# Sequence changes in an antibody Fv modelled against a DUF2158 domain-containing protein

The target was a DUF2158 domain-containing protein from Pseudomonadota, possibly a single domain of it. Its site comprised strand residues and adjoining loops.

Target sequence: MEFKPGDVVRLKSGGPAMTVESVGDHYMTGETGVTCVWFEKVGNKSNNKRERFSPVVLEHFKPGIGAISVRR

Starting Fv: VH: QVQLQQSGPRLVRPSQTLSLTCAISGDSVSSRGMAWSWIRQSPSRGLEWLGRTLYKGSWNNDYAVSVKSRITVNPDTSRNQFTLQLNSVTPEDTALYYCARFHGIKLSYDIWGQGTLVTVSS VL: QSALTQPASVSGSPGQSITISCTGTSSNIGSSDYVSWYQQHPDKAPKVLLYEVDFQASGVSSRFSGSKSGNTASLTISGLQAEDQADYHCSSDAGKNTEVFGGGTKLTVL

Numbering is sequential along each chain. The site included target Asp25 to Gly33, with a Tyr27–Met28–Thr29 loop, plus Thr35 and Arg50 to Ser54. All structures were computer-generated, and binding effects were predicted from them rather than measured. Each variant was compared with the parent sequence, meaning the best design up to that point.

## 1. Heavy-chain G33I and I105V, light-chain D93G

Heavy-chain Gly33 grazed target Thr29 and Glu31, while heavy-chain Ile105 lay against target Arg52, Phe53 and Ser54, its backbone hydrogen-bonded to that arginine. Light-chain Asp93 contacted and hydrogen-bonded to target Tyr27. The variant was probably a far worse binder and was discarded. It could not be placed reliably on the target, and no single change could be blamed.

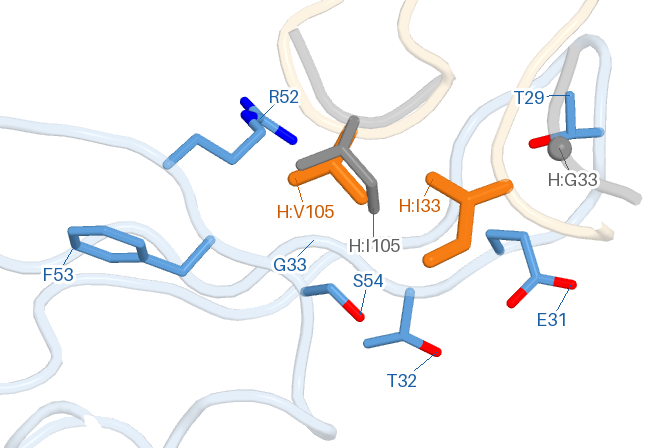
Heavy-chain I105V and G33I near target Thr29, Glu31 and Arg52 to Ser54, with old side chains gray, new ones orange and target residues blue. Only one of the repeated predictions is pictured each time, with dashes for its possible hydrogen bonds; the text counts only contacts that most of the models share.

## 2. Heavy-chain G104V and I105L, light-chain F55N

In heavy-chain CDR3, Gly104 lightly touched target His26, Thr29, Glu31 and Arg52, and its neighbor Ile105 covered target Arg52 to Ser54. Light-chain Phe55 rested on target Thr35, Arg50 and Glu51. With these changes, the Fv was expected to bind far worse, so the parent sequence stood. No dependable complex emerged, and the individual effects could not be separated.

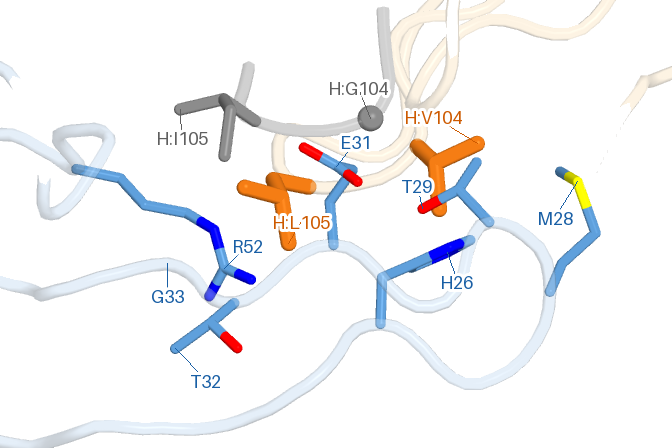
Heavy-chain I105L and G104V, overlaid on the earlier design's pose, near target His26, Thr29, Glu31 and Arg52.

## 3. Heavy-chain G104R

Heavy-chain Gly104, which skirted target His26, Thr29, Glu31 and Arg52, became arginine. The variant was predicted to engage the target far less strongly than the parent sequence and was dropped. Its binding geometry was uncertain. A long side chain may not fit here, or the loop may need backbone angles that glycine adopts most easily.

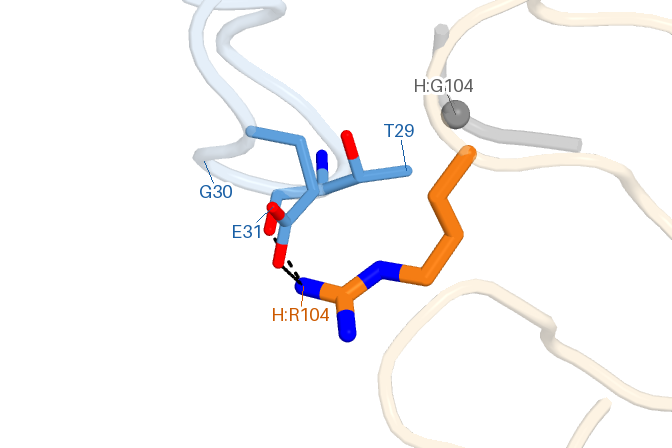
Heavy-chain G104R beside target Thr29, Gly30 and Glu31.

## 4. Heavy-chain L54I

Leu54, in heavy-chain CDR2, packed against target Met28 and Thr29. L54I amounted to a neutral change in predicted binding and was not kept. Isoleucine reached the same residues, suggesting that this patch accepted aliphatic side chains with different branching.

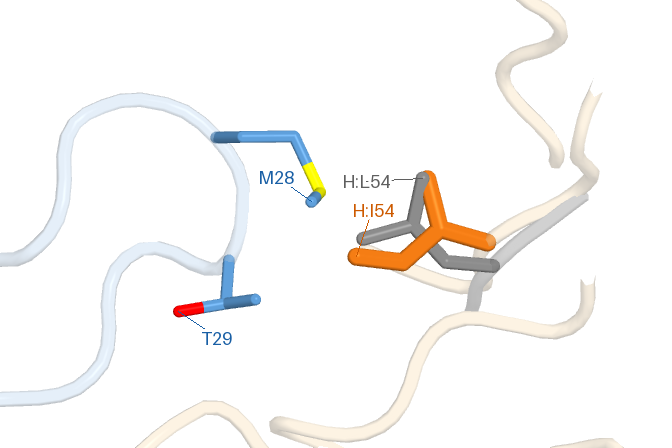
Heavy-chain L54I beside target Met28 and Thr29.

## 5. Light-chain Y51G

Tyr51, in the light-chain framework, made only marginal contact with target Glu51 and Arg52. The glycine variant was probably a far worse binder and was set aside. No reliable placement was found. Removing the side chain altogether may have left a gap or loosened the adjacent light-chain CDR2.

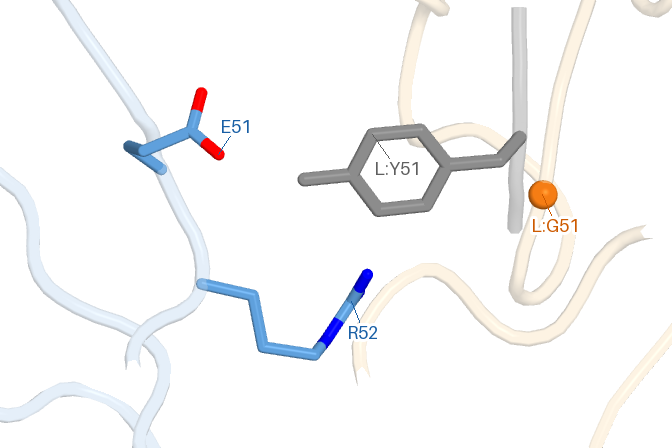
Light-chain Y51G beside target Glu51 and Arg52.

## 6. Heavy-chain L54Y

Heavy-chain Leu54 lay against target Met28 and Thr29. With tyrosine there, the Fv was expected to bind worse, and leucine was retained. Tyrosine touched only Met28. Heavy-chain Lys56 lost its hydrogen bond to the target Met28 backbone, and heavy-chain Phe102 lost contact with target Thr29. The rigid ring probably displaced the loop, a cost that new packing elsewhere on target Thr29 and Glu31 did not offset.

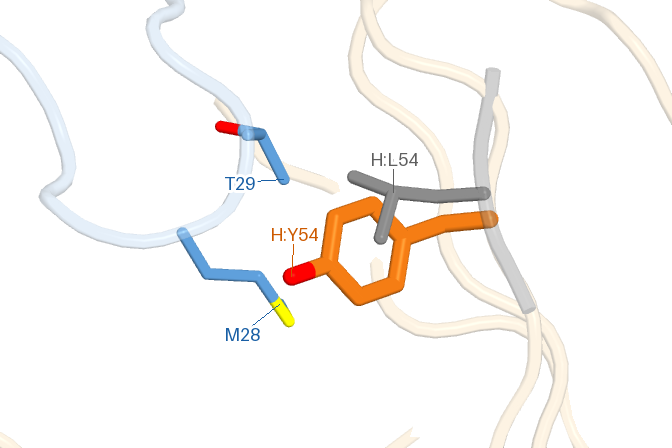
Heavy-chain L54Y beside target Met28 and Thr29.

## 7. Heavy-chain Y109F

Tyr109, in heavy-chain CDR3, had no persistent contact with the target. The Y109F variant was predicted to engage far less strongly than the parent sequence and was discarded. It gave no trustworthy complex, and interface contacts did not explain the result. The lost hydroxyl might have supported the Fv's own structure.

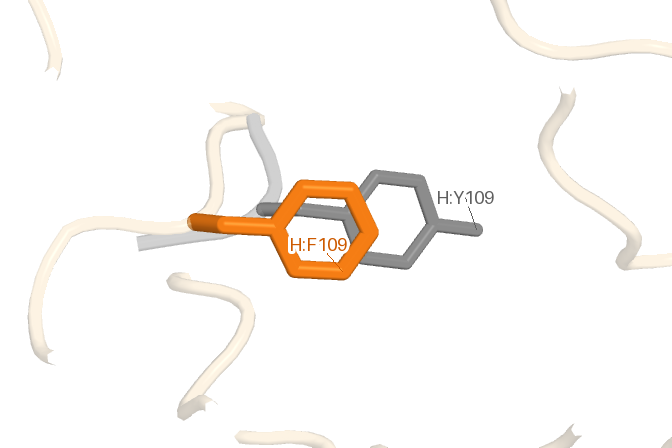
Heavy-chain Y109F, with no target residue close enough to be drawn.

## 8. Heavy-chain G33S

Gly33, in heavy-chain CDR1, sat just within reach of target Thr29 and Glu31. G33S was a predicted setback and was not kept. Serine packed against Glu31, but heavy-chain Ala35 and Phe102 lost contact with target Met28 and Thr29, respectively. Even a small side chain appeared to nudge the target loop away.

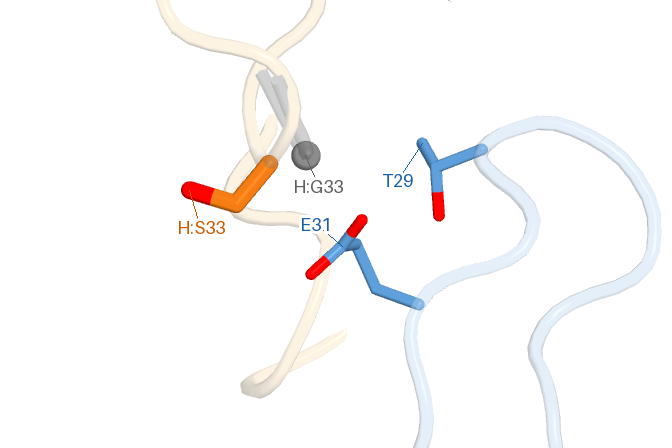
Heavy-chain G33S beside target Thr29 and Glu31.

## 9. Light-chain Y34W

Tyr34, in light-chain CDR1, rested on target His26 and Tyr27. The tryptophan variant was probably a worse binder and was dropped. Both contacts persisted, but heavy-chain Phe102 no longer reached target Thr29. The larger ring may have altered how the loop was seated, although the contacts offered little explanation.

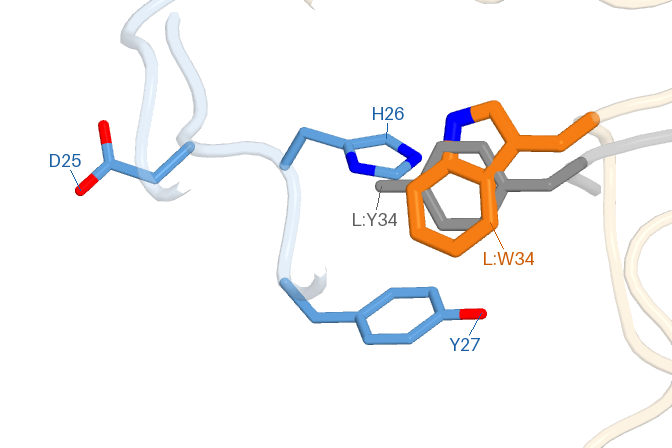
Light-chain Y34W beside target Asp25, His26 and Tyr27.

## 10. Heavy-chain F102Y

Phe102, in heavy-chain CDR3, contacted target His26, Met28 and Thr29. With F102Y, the Fv was expected to bind better, and this variant became the parent sequence. Tyrosine kept the His26 and Met28 contacts but not Thr29, so losing that contact was not necessarily harmful. The hydroxyl may have suited the partly polar surroundings, but no new hydrogen bond to the target accounted for the gain.

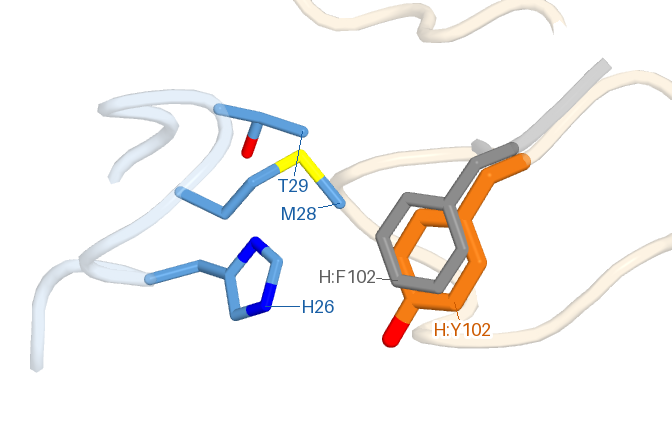
Heavy-chain F102Y beside target His26, Met28 and Thr29.

## 11. Heavy-chain A35G and G104L, light-chain Y51R

Heavy-chain Ala35 touched target Met28, and heavy-chain Gly104 grazed target His26, Thr29, Glu31 and Arg52. Light-chain Tyr51 now lay against target Arg52 and hydrogen-bonded to its backbone. The variant was predicted to engage far less strongly than the parent sequence and was discarded. Its placement was unresolved. Replacing Gly104 may have sufficed, as in variant 3, but lost packing or repulsion between arginines could also have contributed.

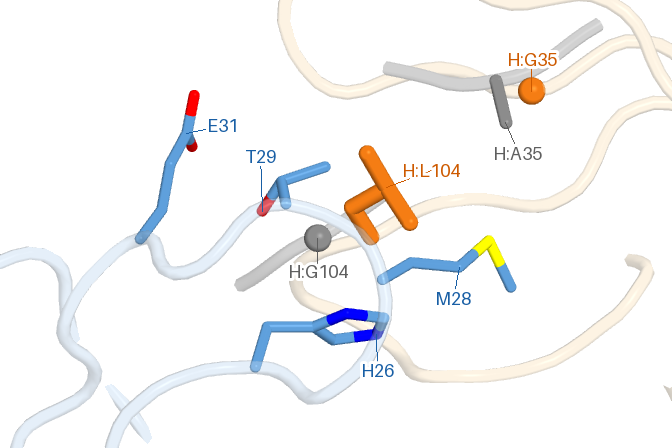
Heavy-chain G104L and A35G near target His26, Met28, Thr29 and Glu31.

## 12. Heavy-chain I105Y

Heavy-chain Ile105 packed along target Arg52 to Ser54, with a backbone hydrogen bond to the arginine. I105Y was a large predicted setback and was not kept. Tyrosine touched target Glu31, Phe53 and Ser54 but lost both interactions with target Arg52. Its bulk probably pushed the binder loop off that strand.

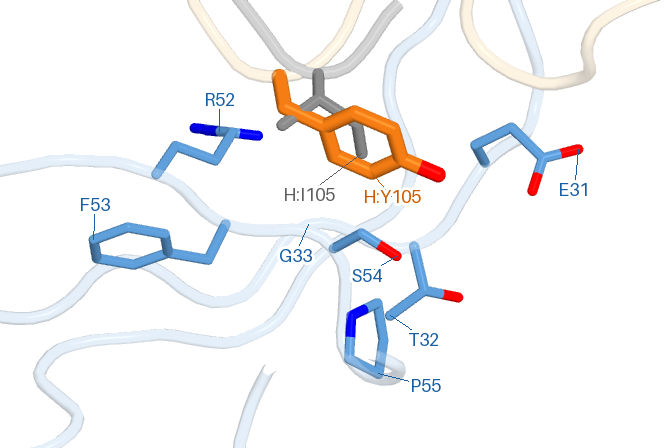
Heavy-chain I105Y near target Glu31, Arg52, Phe53 and Ser54.

## 13. Heavy-chain A35V, R52H and L54M

Heavy-chain Ala35, Arg52 and Leu54 all contacted target Met28, and the leucine also touched target Thr29. The variant was probably a better binder and became the parent sequence. The new residues preserved these contacts, while heavy-chain Lys56 gained packing against target Thr29 and light-chain Asn97 against target Met28. Together the changes may have made a snugger pocket for the target methionine, although none could be credited individually.

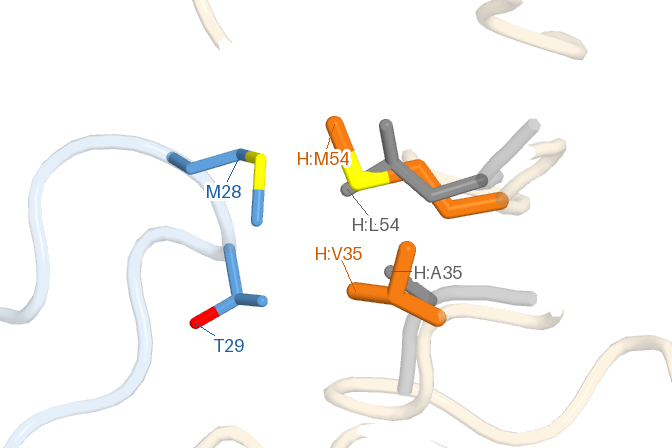
Heavy-chain L54M and A35V beside target Met28 and Thr29.

## 14. Heavy-chain K106W

Lys106, in heavy-chain CDR3, had initially formed a salt bridge with target Glu51 but had no stable target contact in this parent sequence. With K106W, the Fv was expected to bind about equally well, and lysine was retained. Tryptophan hydrogen-bonded to target Glu51 and the target Arg52 backbone, and light-chain Tyr51 also bonded to that glutamate. Heavy-chain Ile105, however, lost contact with target Glu31, so gains and losses may have cancelled.

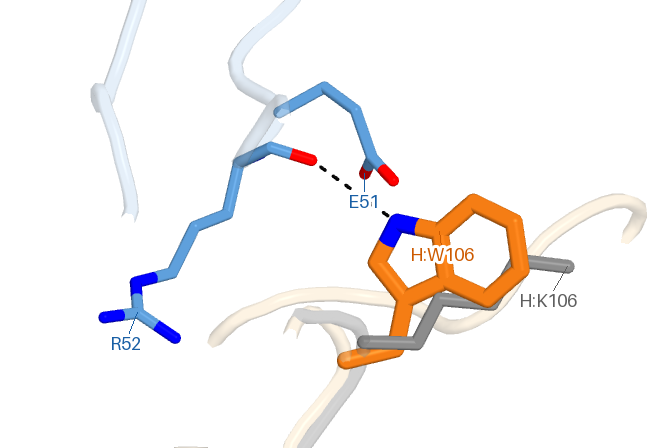
Heavy-chain K106W beside target Glu51 and Arg52.

## 15. Heavy-chain G33L

Heavy-chain Gly33 still brushed target Thr29 and Glu31. The G33L variant was predicted to engage far less strongly than the parent sequence and was dropped. Leucine packed against Glu31, which heavy-chain Ile105 no longer reached. Heavy-chain Lys56 exchanged its bond to the target Met28 backbone for one to the Thr29 backbone and a salt bridge with Glu31. As with serine, added bulk probably disturbed the loop's fit, here more severely.

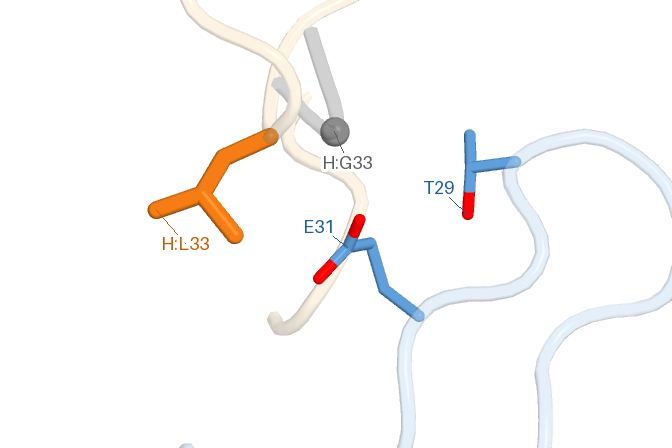
Heavy-chain G33L beside target Thr29 and Glu31.

## 16. Light-chain Y51N

Light-chain Tyr51 lay against target Arg52 and hydrogen-bonded to its backbone. Y51N was a predicted improvement and was carried forward. Asparagine hydrogen-bonded to the same arginine, which also gained a salt bridge with light-chain Glu52 and bonded to the backbone of heavy-chain Lys106 instead of Gly104. Light-chain Tyr34 gained a hydrogen bond to the target Asp25 backbone, while light-chain Asp54 lost its salt bridge with target Arg50. The smaller polar side chain probably let target Arg52 settle among these partners while offering a bond that glycine could not.

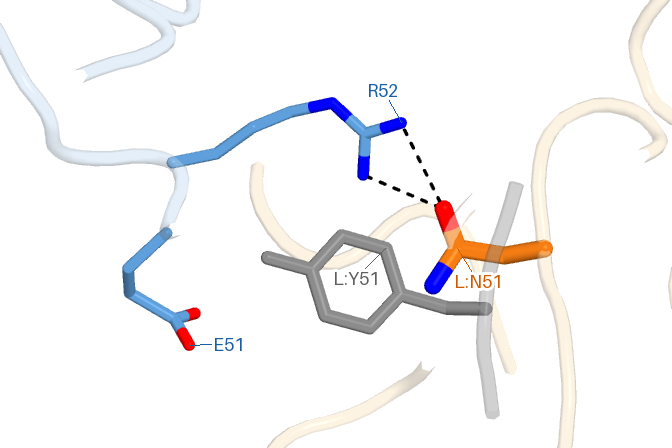
Light-chain Y51N beside target Glu51 and Arg52.

## Final design and interface preferences

The best design combined heavy-chain A35V, R52H, L54M and F102Y with light-chain Y51N. It was predicted to bind far better than the starting Fv, and its interface was modelled with confidence.

Final Fv: VH: QVQLQQSGPRLVRPSQTLSLTCAISGDSVSSRGMVWSWIRQSPSRGLEWLGHTMYKGSWNNDYAVSVKSRITVNPDTSRNQFTLQLNSVTPEDTALYYCARYHGIKLSYDIWGQGTLVTVSS VL: QSALTQPASVSGSPGQSITISCTGTSSNIGSSDYVSWYQQHPDKAPKVLLNEVDFQASGVSSRFSGSKSGNTASLTISGLQAEDQADYHCSSDAGKNTEVFGGGTKLTVL

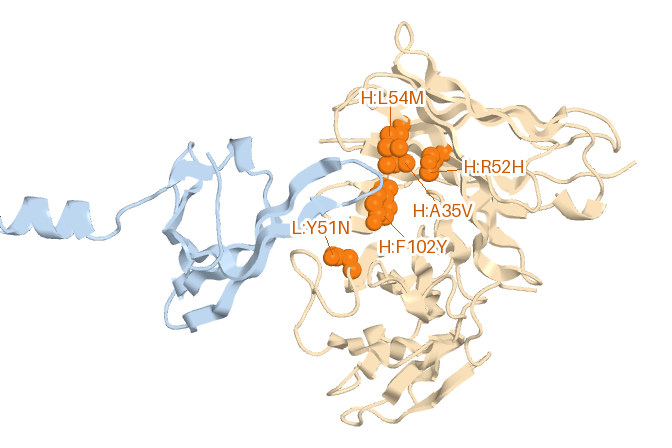
The final complex, with the target pale blue, the binder pale orange and side chains that differ from the start as orange spheres.

The predictions favored a close-fitting, largely nonpolar pocket for target Met28, formed by heavy-chain Val35, His52 and Met54 and light-chain Asn97, with heavy-chain Lys56 bonding to the target backbone. Tyrosines at heavy-chain 102 and light-chain 34 suited target His26, while light-chain Asp93 bonded to target Tyr27 and heavy-chain Arg32 paired with target Glu31. Target Arg52 was best served by aliphatic packing from heavy-chain Ile105 and Leu107, aromatic packing from light-chain Phe55, and polar and acidic partners in light-chain Asn51 and Glu52.

The predictions also favored keeping glycine at heavy-chain 33 and 104 and tyrosine at heavy-chain 109, however little these touched the target. They disfavored tyrosine at heavy-chain 54 or 105, tryptophan at light-chain 34 and glycine at light-chain 51.